Scientist: The target is a bacterial MoaD/ThiS family protein: MKQVRIPPTLREQTGGERELPAEGDTVRDLLEDLMGRFPALRAQIVEDGDLAPFVNVYVEGEDVRTLDGLETEVRPDATVILLPAMAGG

The starting nanobody, numbered sequentially along its chain, is: QLQLQESGPGLVKPSETLSLTCTVSGGSISNNMYVWGWIRQPPGKGLEWIGHIYAHGTTEYNPSLENRVTISVDTSKNQFSLKLSSVTAADTAVYYCARETLFYLDFIGGAVRGQGTLVTVSS

Backbone model:
């Protein structure tokens, strides 16, 4: 199980936890697992079948958009971080 | 190789309950990454989403049908089911069970579907 860190703005949709376990090998898999458990999360992180532009995902300190996007592989002991992208806008 | 197979009676009398089961092989219905749904296509018409169920049992139904629809999951048999009550001739259709992902969540446009089974509502 990997851990996904949930920003304060998304915690109502995921039951209030700061971190949640998720199963999967890629960022896509982990987010699919979370959305299957917390359907309300989908509206906050998905746009047009892809990661919403107002949500950033970090793996080991790197924005996945600079890596393989949703197909970015996640190590067994890694923590994935969800952050809002609205800071610049 | 994921396979979805619909089963159930092909003929249902008006006012009775249509009942179908989808058996899933080559994958697990307990996988949270997926939602499991029912769609149908009446003769000469387009596909209509009926509803879907999450691995943990939460359901979402088409508002036009929600008073008559129950979708349930049986994880021990790797199956999910549809019950549609109080049927009329308008419910005659090919019924498909299907699997979808949360990112797309579009049973009409992108779901993996079974072969379909014709259910006729007739006296």
């Amino acid at each position: 199980m990997k851990q996904v860190r949930i920003p304060p703005t998304l915690r109502e949709q995921t039951g209030g936890e700061r971190e949640l376990p998720a199963e999967g090998d890629t960022v896509r898999d982990l987010l699919e697992d979370l959305m299957g458990r917390f359907p309300a999360l989908r509206a906050q992180i998905v746009e047009d079948g892809d990661l919403a532009p107002f949500v950033n995902v970090y793996v080991e300190g790197e924005d996945v958009r600079t890596l393989d996007g949703l197909e970015t592989e996640v190590r067994p002991d890694a923590t994935v971080i969800l952050l809002p992208a609205m800071a610049g806008g | 190789q994921l396979q979805l197979q619909e089963s159930g009676p092909g003929l249902v009398k008006p006012s009775e309950t249509l009942s179908l089961t989808c058996t899933v092989s080559g994958g697990s219905i307990s996988n949270n990454m997926y939602v499991w749904g029912w769609i149908r296509q009446p003769p000469g018409k387009g596909l209509e989403w009926i509803g879907h169920i999450y691995a943990h049992g939460t359901t979402e139904y088409n508002p036009s049908l929600e008073n008559r629809v129950t979708i349930s999951v049986d994880t021990s048999k790797n199956q999910f089911s549809l019950k549609l009550s109080s049927v009329t001739a308008a419910d005659t259709a090919v019924y498909y069970c299907a699997r979808e992902t949360l990112f797309y969540l579009d049973f009409i446009g992108g779901a993996v579907r079974g072969q379909g089974t014709l259910v006729t509502v007739s006296s």

All structures and binding effects here are computed with a model, not measured.

The first candidate carries T101→Y and Y104→N in the binder's CDR3. T101 grazes the target's E32, while Y104 rests against target G49 and hydrogen-bonds through its backbone to target R42. What happens?

Colleague: It is predicted to bind worse, so the starting design remains the parent. The model cannot place it reliably, and the effects of the two mutations cannot be separated.

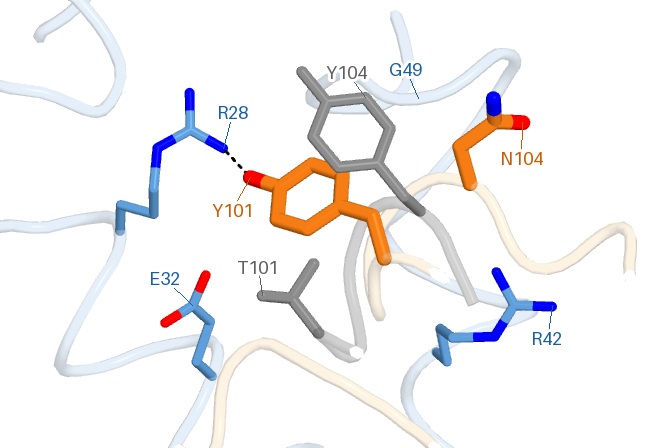
Y104→N and T101→Y near target R28, E32, R42 and G49, with old side chains gray, new ones orange and target residues blue. Each close-up shows one of several predicted models, with close polar atoms joined by dashes; the text counts only contacts that most of the models share.

Scientist: What about Y104→E alone, replacing that same tyrosine beside target G49 and R42?

Colleague: Predicted binding is again worse, with an uncertain pose. Glutamate could still make the backbone hydrogen bond, so the likelier cost is the missing ring, or a negative charge near the target's D48 and D50.

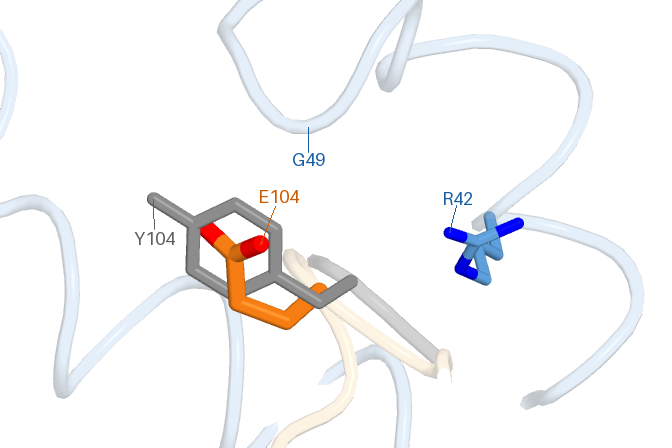
Y104→E with target R42 and G49.

Scientist: G109 in CDR3 has no consistent contact with the target. How does G109→R fare?

Colleague: This candidate is predicted to bind better and becomes the parent. Arginine finds no consistent partner either, so contacts don't explain the gain. A longer-range attraction to this acidic part of the target is one possibility.

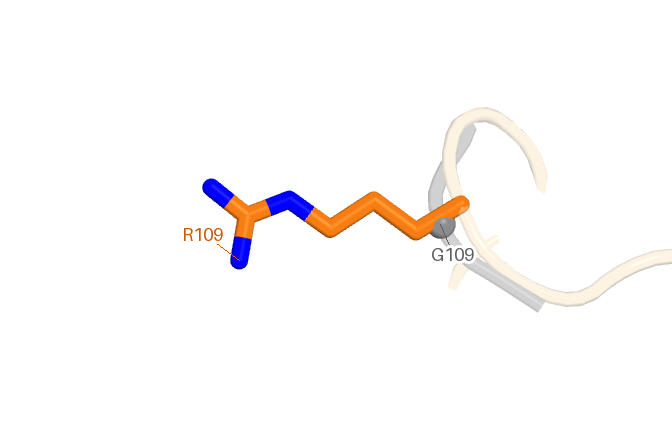
G109→R, with no target residue close enough to be drawn.

Scientist: In CDR2, Y54 lies against G36 and P39 in a helical stretch of the target. What does Y54→M do?

Colleague: It makes predicted binding far worse, and no reliable pose emerges. Glycine and proline offer a shallow surface, which a flat ring probably covers better than a flexible methionine can.

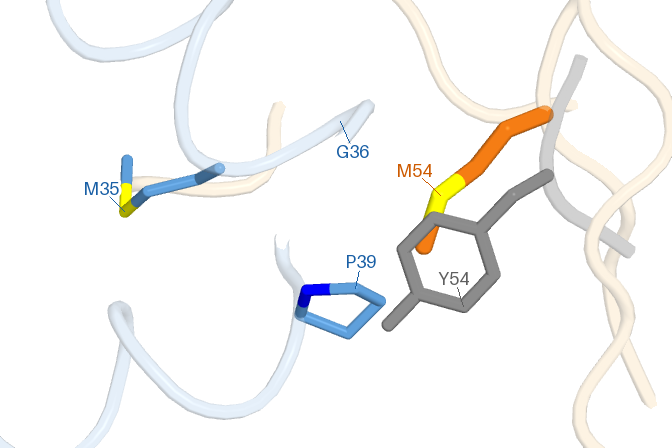
Y54→M with target M35, G36 and P39.

Scientist: Suppose Y54→N replaces that ring over target G36 and P39, while T101→E changes the threonine that brushes target E32.

Colleague: The pair is predicted to bind far worse, and its contacts are uncertain. Asparagine may cover too little surface, and the new glutamate may repel E32, but neither is isolated here.

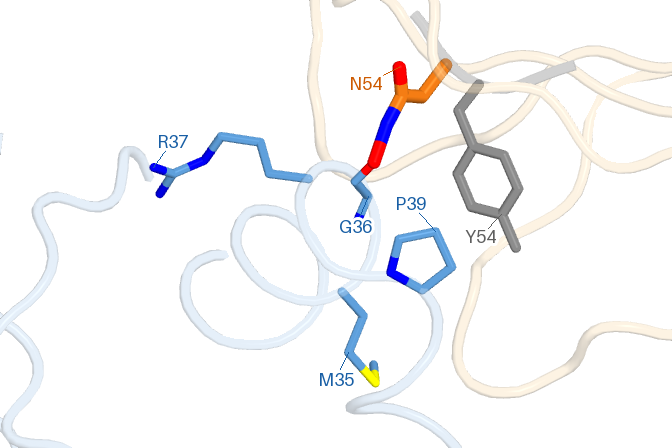
Y54→N with target M35, G36, R37 and P39.

Scientist: Next come F103→P and Y104→T. Binder F103 nestles among target R28, L31, E32, M35, V46, G49, D50 and L70, with backbone hydrogen bonds to E32 and R42. In this parent, Y104 just bonds to R42 through its backbone.

Colleague: Binding is expected to be far worse, and the model finds no convincing placement. Proline removes the large ring, restricts the backbone and lacks an amide hydrogen, any of which could disrupt the loop's fit. The threonine may contribute too.

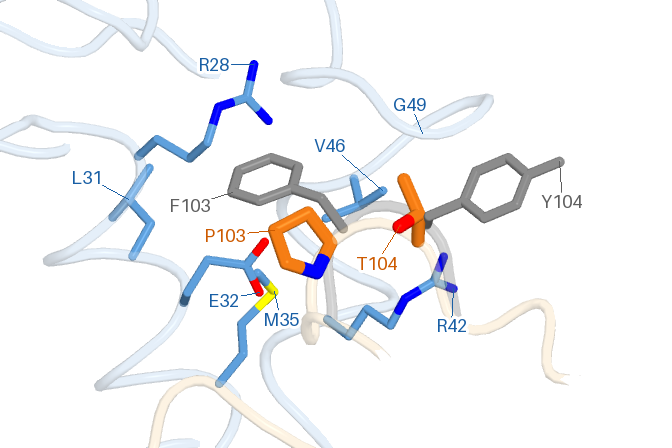
F103→P and Y104→T laid onto the parent's pose, with target R28, L31, E32, M35, R42, V46 and G49.

Scientist: And Y104→N with L105→P? Both old residues meet target R42, the tyrosine through its backbone and the leucine by leaning against it.

Colleague: That candidate is also predicted to bind far worse, with no dependable pose. The drop is larger than when Y104→N accompanies T101→Y, hinting that proline distorts the loop, though the parents differ as well.

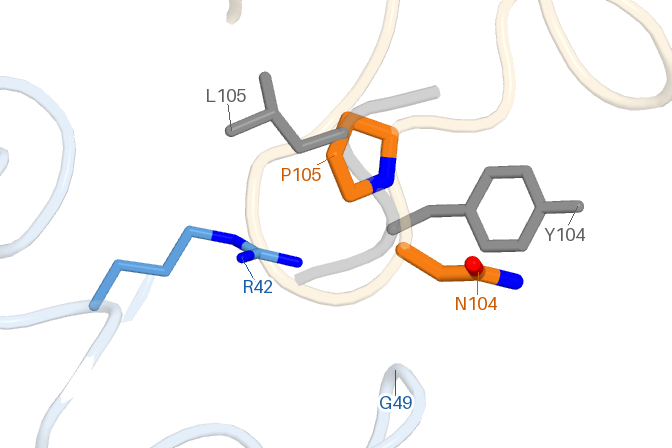
Y104→N and L105→P with target R42 and G49.

Scientist: Another candidate combines M33→R in CDR1 with E100→G in CDR3. M33 sits against target D29, E32 and D33, and E100 has no persistent target contact.

Colleague: It is predicted to bind far better, so both mutations join R109 in the parent. R33 touches the same three acidic residues and adds salt bridges to D29 and E32. Binder L102 trades its backbone hydrogen bond to target E32 for a packing contact. Hydrogen bonds from binder N32 to target D33, and from binder H56 to the backbone of target R37, disappear.

Charge pairing plausibly outweighs those losses. Still, removing E100 could ease repulsion or let the loop settle differently, so arginine cannot take sole credit.

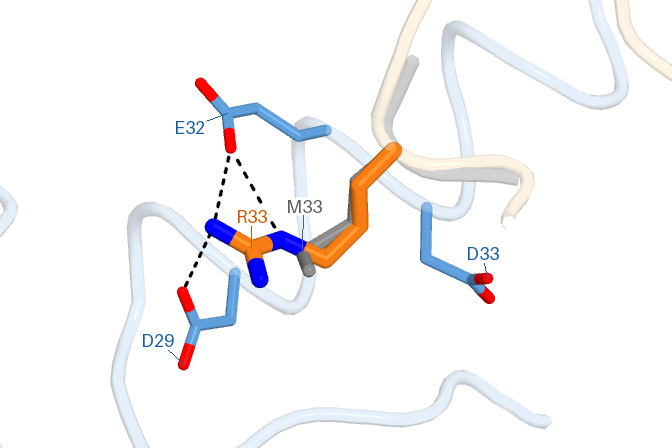
M33→R with target D29, E32 and D33.

Scientist: What about R33→K with F103→Y? R33 holds those salt bridges, and F103 occupies the target pocket lined by L31, M35, V46 and L70.

Colleague: Conservative as they look, they make modelled binding far worse and leave the pose unresolved. Lysine may bridge the two carboxylates less well than arginine's broad guanidinium group, or the greasy pocket may not accommodate tyrosine's hydroxyl.

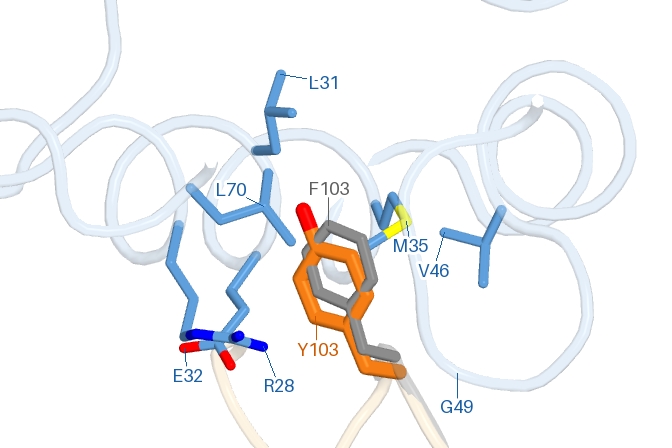
F103→Y with target R28, L31, E32, M35, V46, G49 and L70.

Scientist: How does F103→V alone do in that pocket?

Colleague: Far worse, by the prediction. Valine touches target R28, E32 and G49 and makes backbone hydrogen bonds to E32 and R42, but the contacts with L31, M35, V46, D50 and L70 are gone. It seems too short to reach the hydrophobic lining, and backbone bonds apparently cannot compensate.

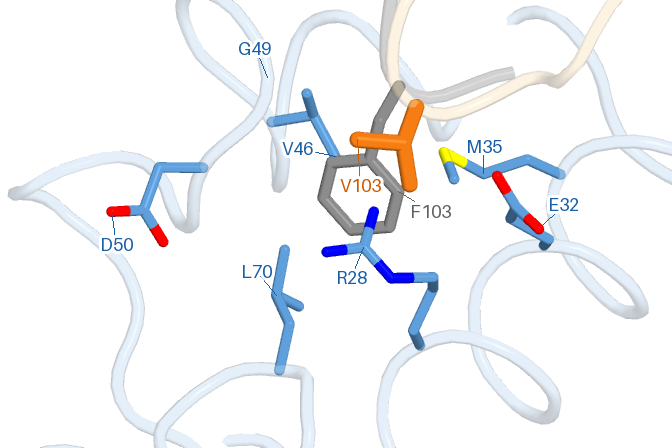
F103→V with target R28, E32, M35, V46, G49, D50 and L70.

Scientist: The phenylalanine also touches the target's acidic E32 and D50. What happens with F103→R?

Colleague: It is predicted to bind far worse, and no trustworthy pose results. Arginine has the length, but burying its charge among hydrophobic side chains probably costs more than nearby acids can repay.

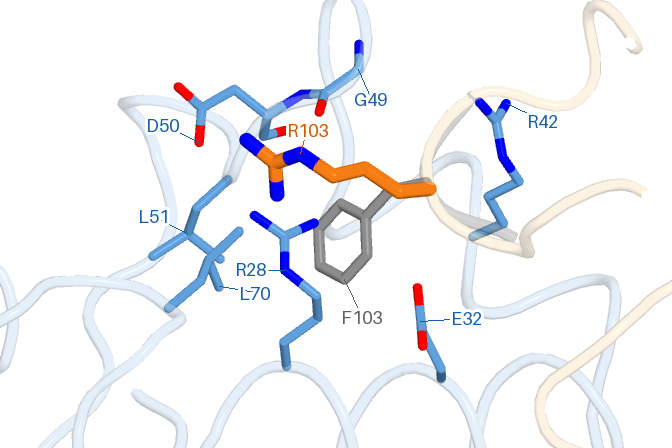
F103→R laid onto the parent's pose, with target R28, E32, R42, G49, D50, L51 and L70.

Scientist: Back in CDR1, N32 touches target R37, and R33 pairs with target D29 and E32. What do N32→S and R33→Y do together?

Colleague: Expected binding is far worse, with the new contacts unclear. Neutral tyrosine cannot form salt bridges, which is a likely cause, although the shorter serine might also lose touch with R37.

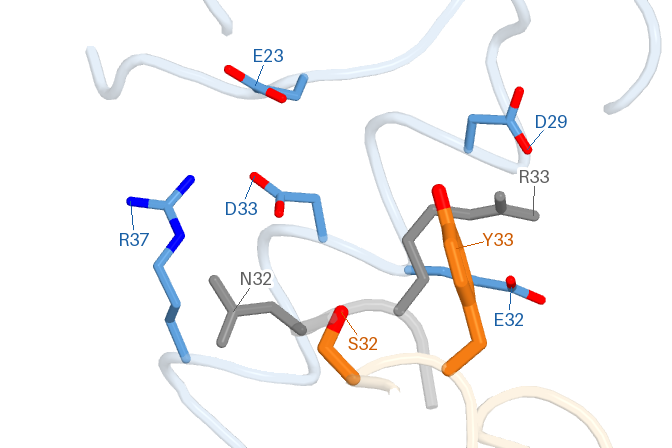
R33→Y and N32→S with target E23, D29, E32, D33 and R37.

Scientist: And Y54→L, where the tyrosine covers target G36 and P39?

Colleague: This one is predicted to bind far worse. Leucine keeps P39 but loses G36, and binder H56 no longer rests against target R37. Together with the methionine result, that suggests this surface needs tyrosine's broad shape as well as hydrophobicity.

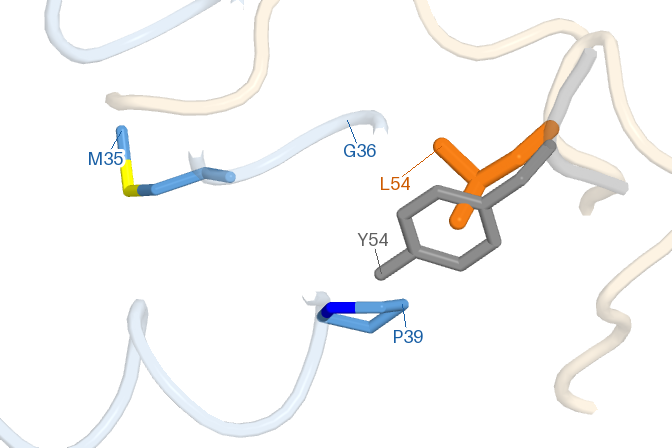
Y54→L with target M35, G36 and P39.

Scientist: Consider N32→L with L105→D. The asparagine contacts target R37, and the leucine contacts target R42.

Colleague: The model has it binding far worse and cannot settle on a pose. Aspartate might seem a natural partner for R42, but a salt bridge needs suitable geometry, and leucine's nonpolar surface is lost. Removing the polar group at binder position 32 could matter as well.

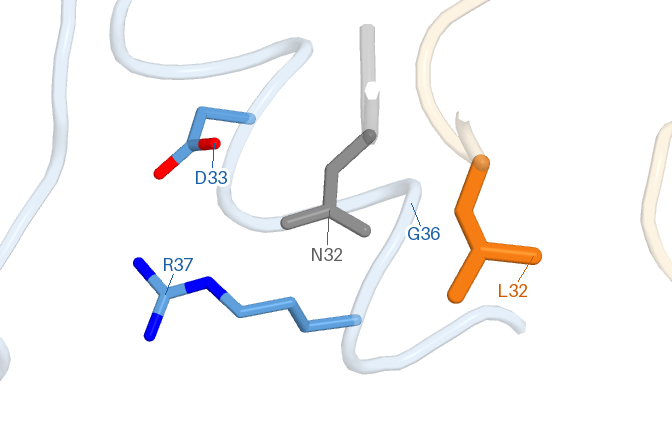
N32→L with target D33, G36 and R37.

Scientist: What does F103→G do, at the position that reaches target L31, M35, V46 and L70?

Colleague: Predicted binding becomes far worse, with no reliable placement. Having no side chain, glycine presumably leaves the pocket empty and loosens the backbone that bonds to target R42.

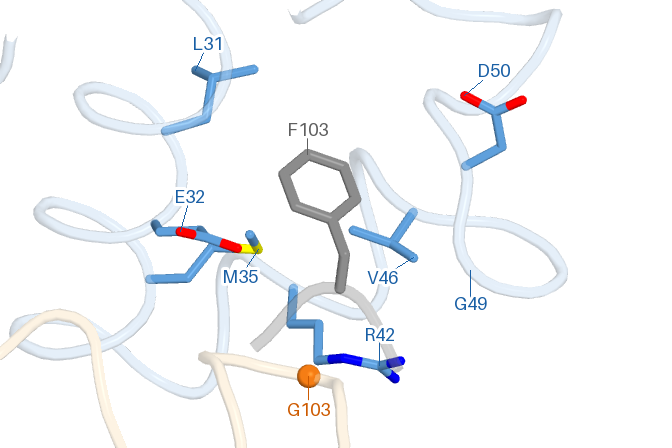
F103→G laid onto the parent's pose, with target L31, E32, M35, R42, V46, G49 and D50.

Scientist: How about L105→Y alone, where leucine leans on target R42?

Colleague: It is predicted to bind far worse. Yet tyrosine still touches R42, and binder T58 gains a contact with target P39. The contacts don't explain the drop, though the bulkier ring might strain the fit.

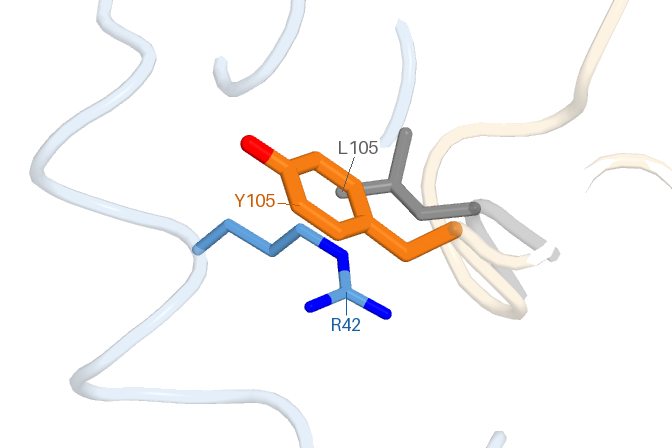
L105→Y with target R42.

Scientist: In the current parent, R109 makes only glancing contact with target D48. What follows from R109→Y?

Colleague: Binding is modelled as worse. Tyrosine has no lasting target contact, and binder Y104 loses target G49, although binder L102 and F103 gain backbone hydrogen bonds to target E32. Arginine outranking both glycine and tyrosine fits a benefit from positive charge, without proving it.

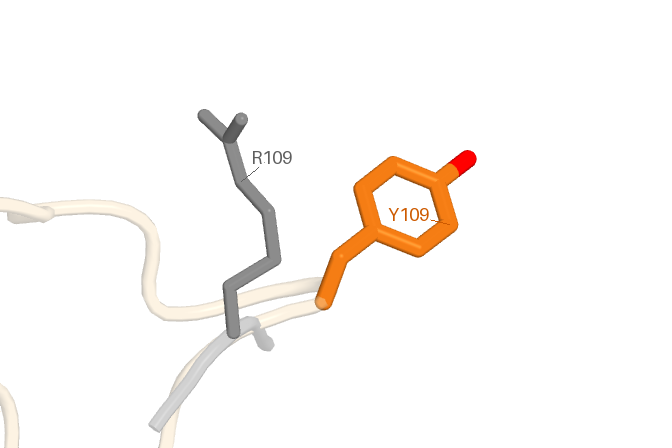
R109→Y with the parent laid onto the new pose and no target residue close enough to be drawn.

Scientist: T58 in CDR2 has no regular partner on the target. What does T58→Q change?

Colleague: It is predicted to bind about as well as the parent, which keeps its threonine. Glutamine reaches target P39, but that peripheral contact seems to add little.

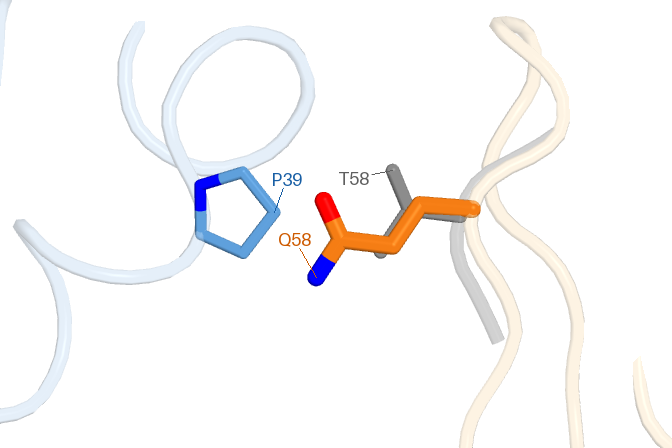
T58→Q with target P39.

Scientist: And L102→G with F103→H? L102 lies along target E32, M35 and G36, F103 fills the pocket, and both backbones hydrogen-bond to target R42.

Colleague: The prediction is far worse binding, with an uncertain pose. Glycine removes the side chain that meets the helix, and histidine is smaller and more polar than phenylalanine. Either could be responsible.

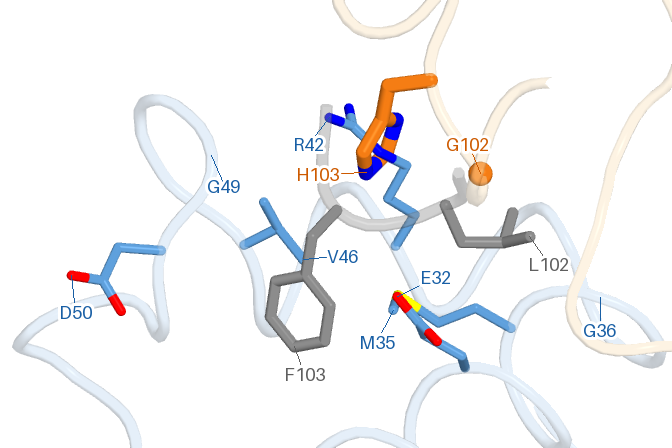
F103→H and L102→G laid onto the parent's pose, with target E32, M35, G36, R42, V46, G49 and D50.

Scientist: Which candidate ranks highest overall?

Colleague: The one carrying M33→R, E100→G and G109→R. It is predicted to bind far better than the start, with a confidently modelled interface: QLQLQESGPGLVKPSETLSLTCTVSGGSISNNRYVWGWIRQPPGKGLEWIGHIYAHGTTEYNPSLENRVTISVDTSKNQFSLKLSSVTAADTAVYYCARGTLFYLDFIRGAVRGQGTLVTVSS

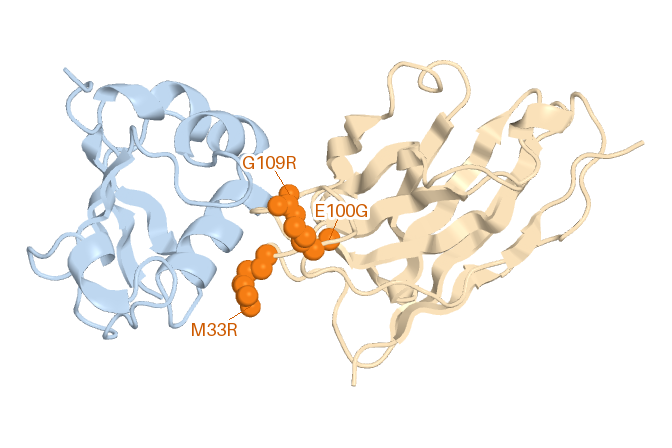
The whole final complex, with the target pale blue, the binder pale orange and side chains that differ from the start as orange spheres.

Scientist: So what does this target want from a binder?

Colleague: The predictions favor phenylalanine at binder position 103, filling the hydrophobic pocket between the target's helix and loops. Around it they favor leucines at 102 and 105 and tyrosine at 104, with a backbone able to hydrogen-bond to target R42. Along the helical face, they favor arginine at binder position 33 against target D29 and E32, and tyrosine at 54 over target G36 and P39, with binder N32 and H56 alongside. A more positive CDR3, with R109 and perhaps without E100, also appears helpful.

They disfavor shrinking F103 or giving it a charge, swapping Y54 for a nonaromatic side chain, and putting glutamate at 104 or tyrosine at 105. Prolines in the contacting part of CDR3 and replacements for R33 also look unfavorable, though that evidence comes only from paired mutations.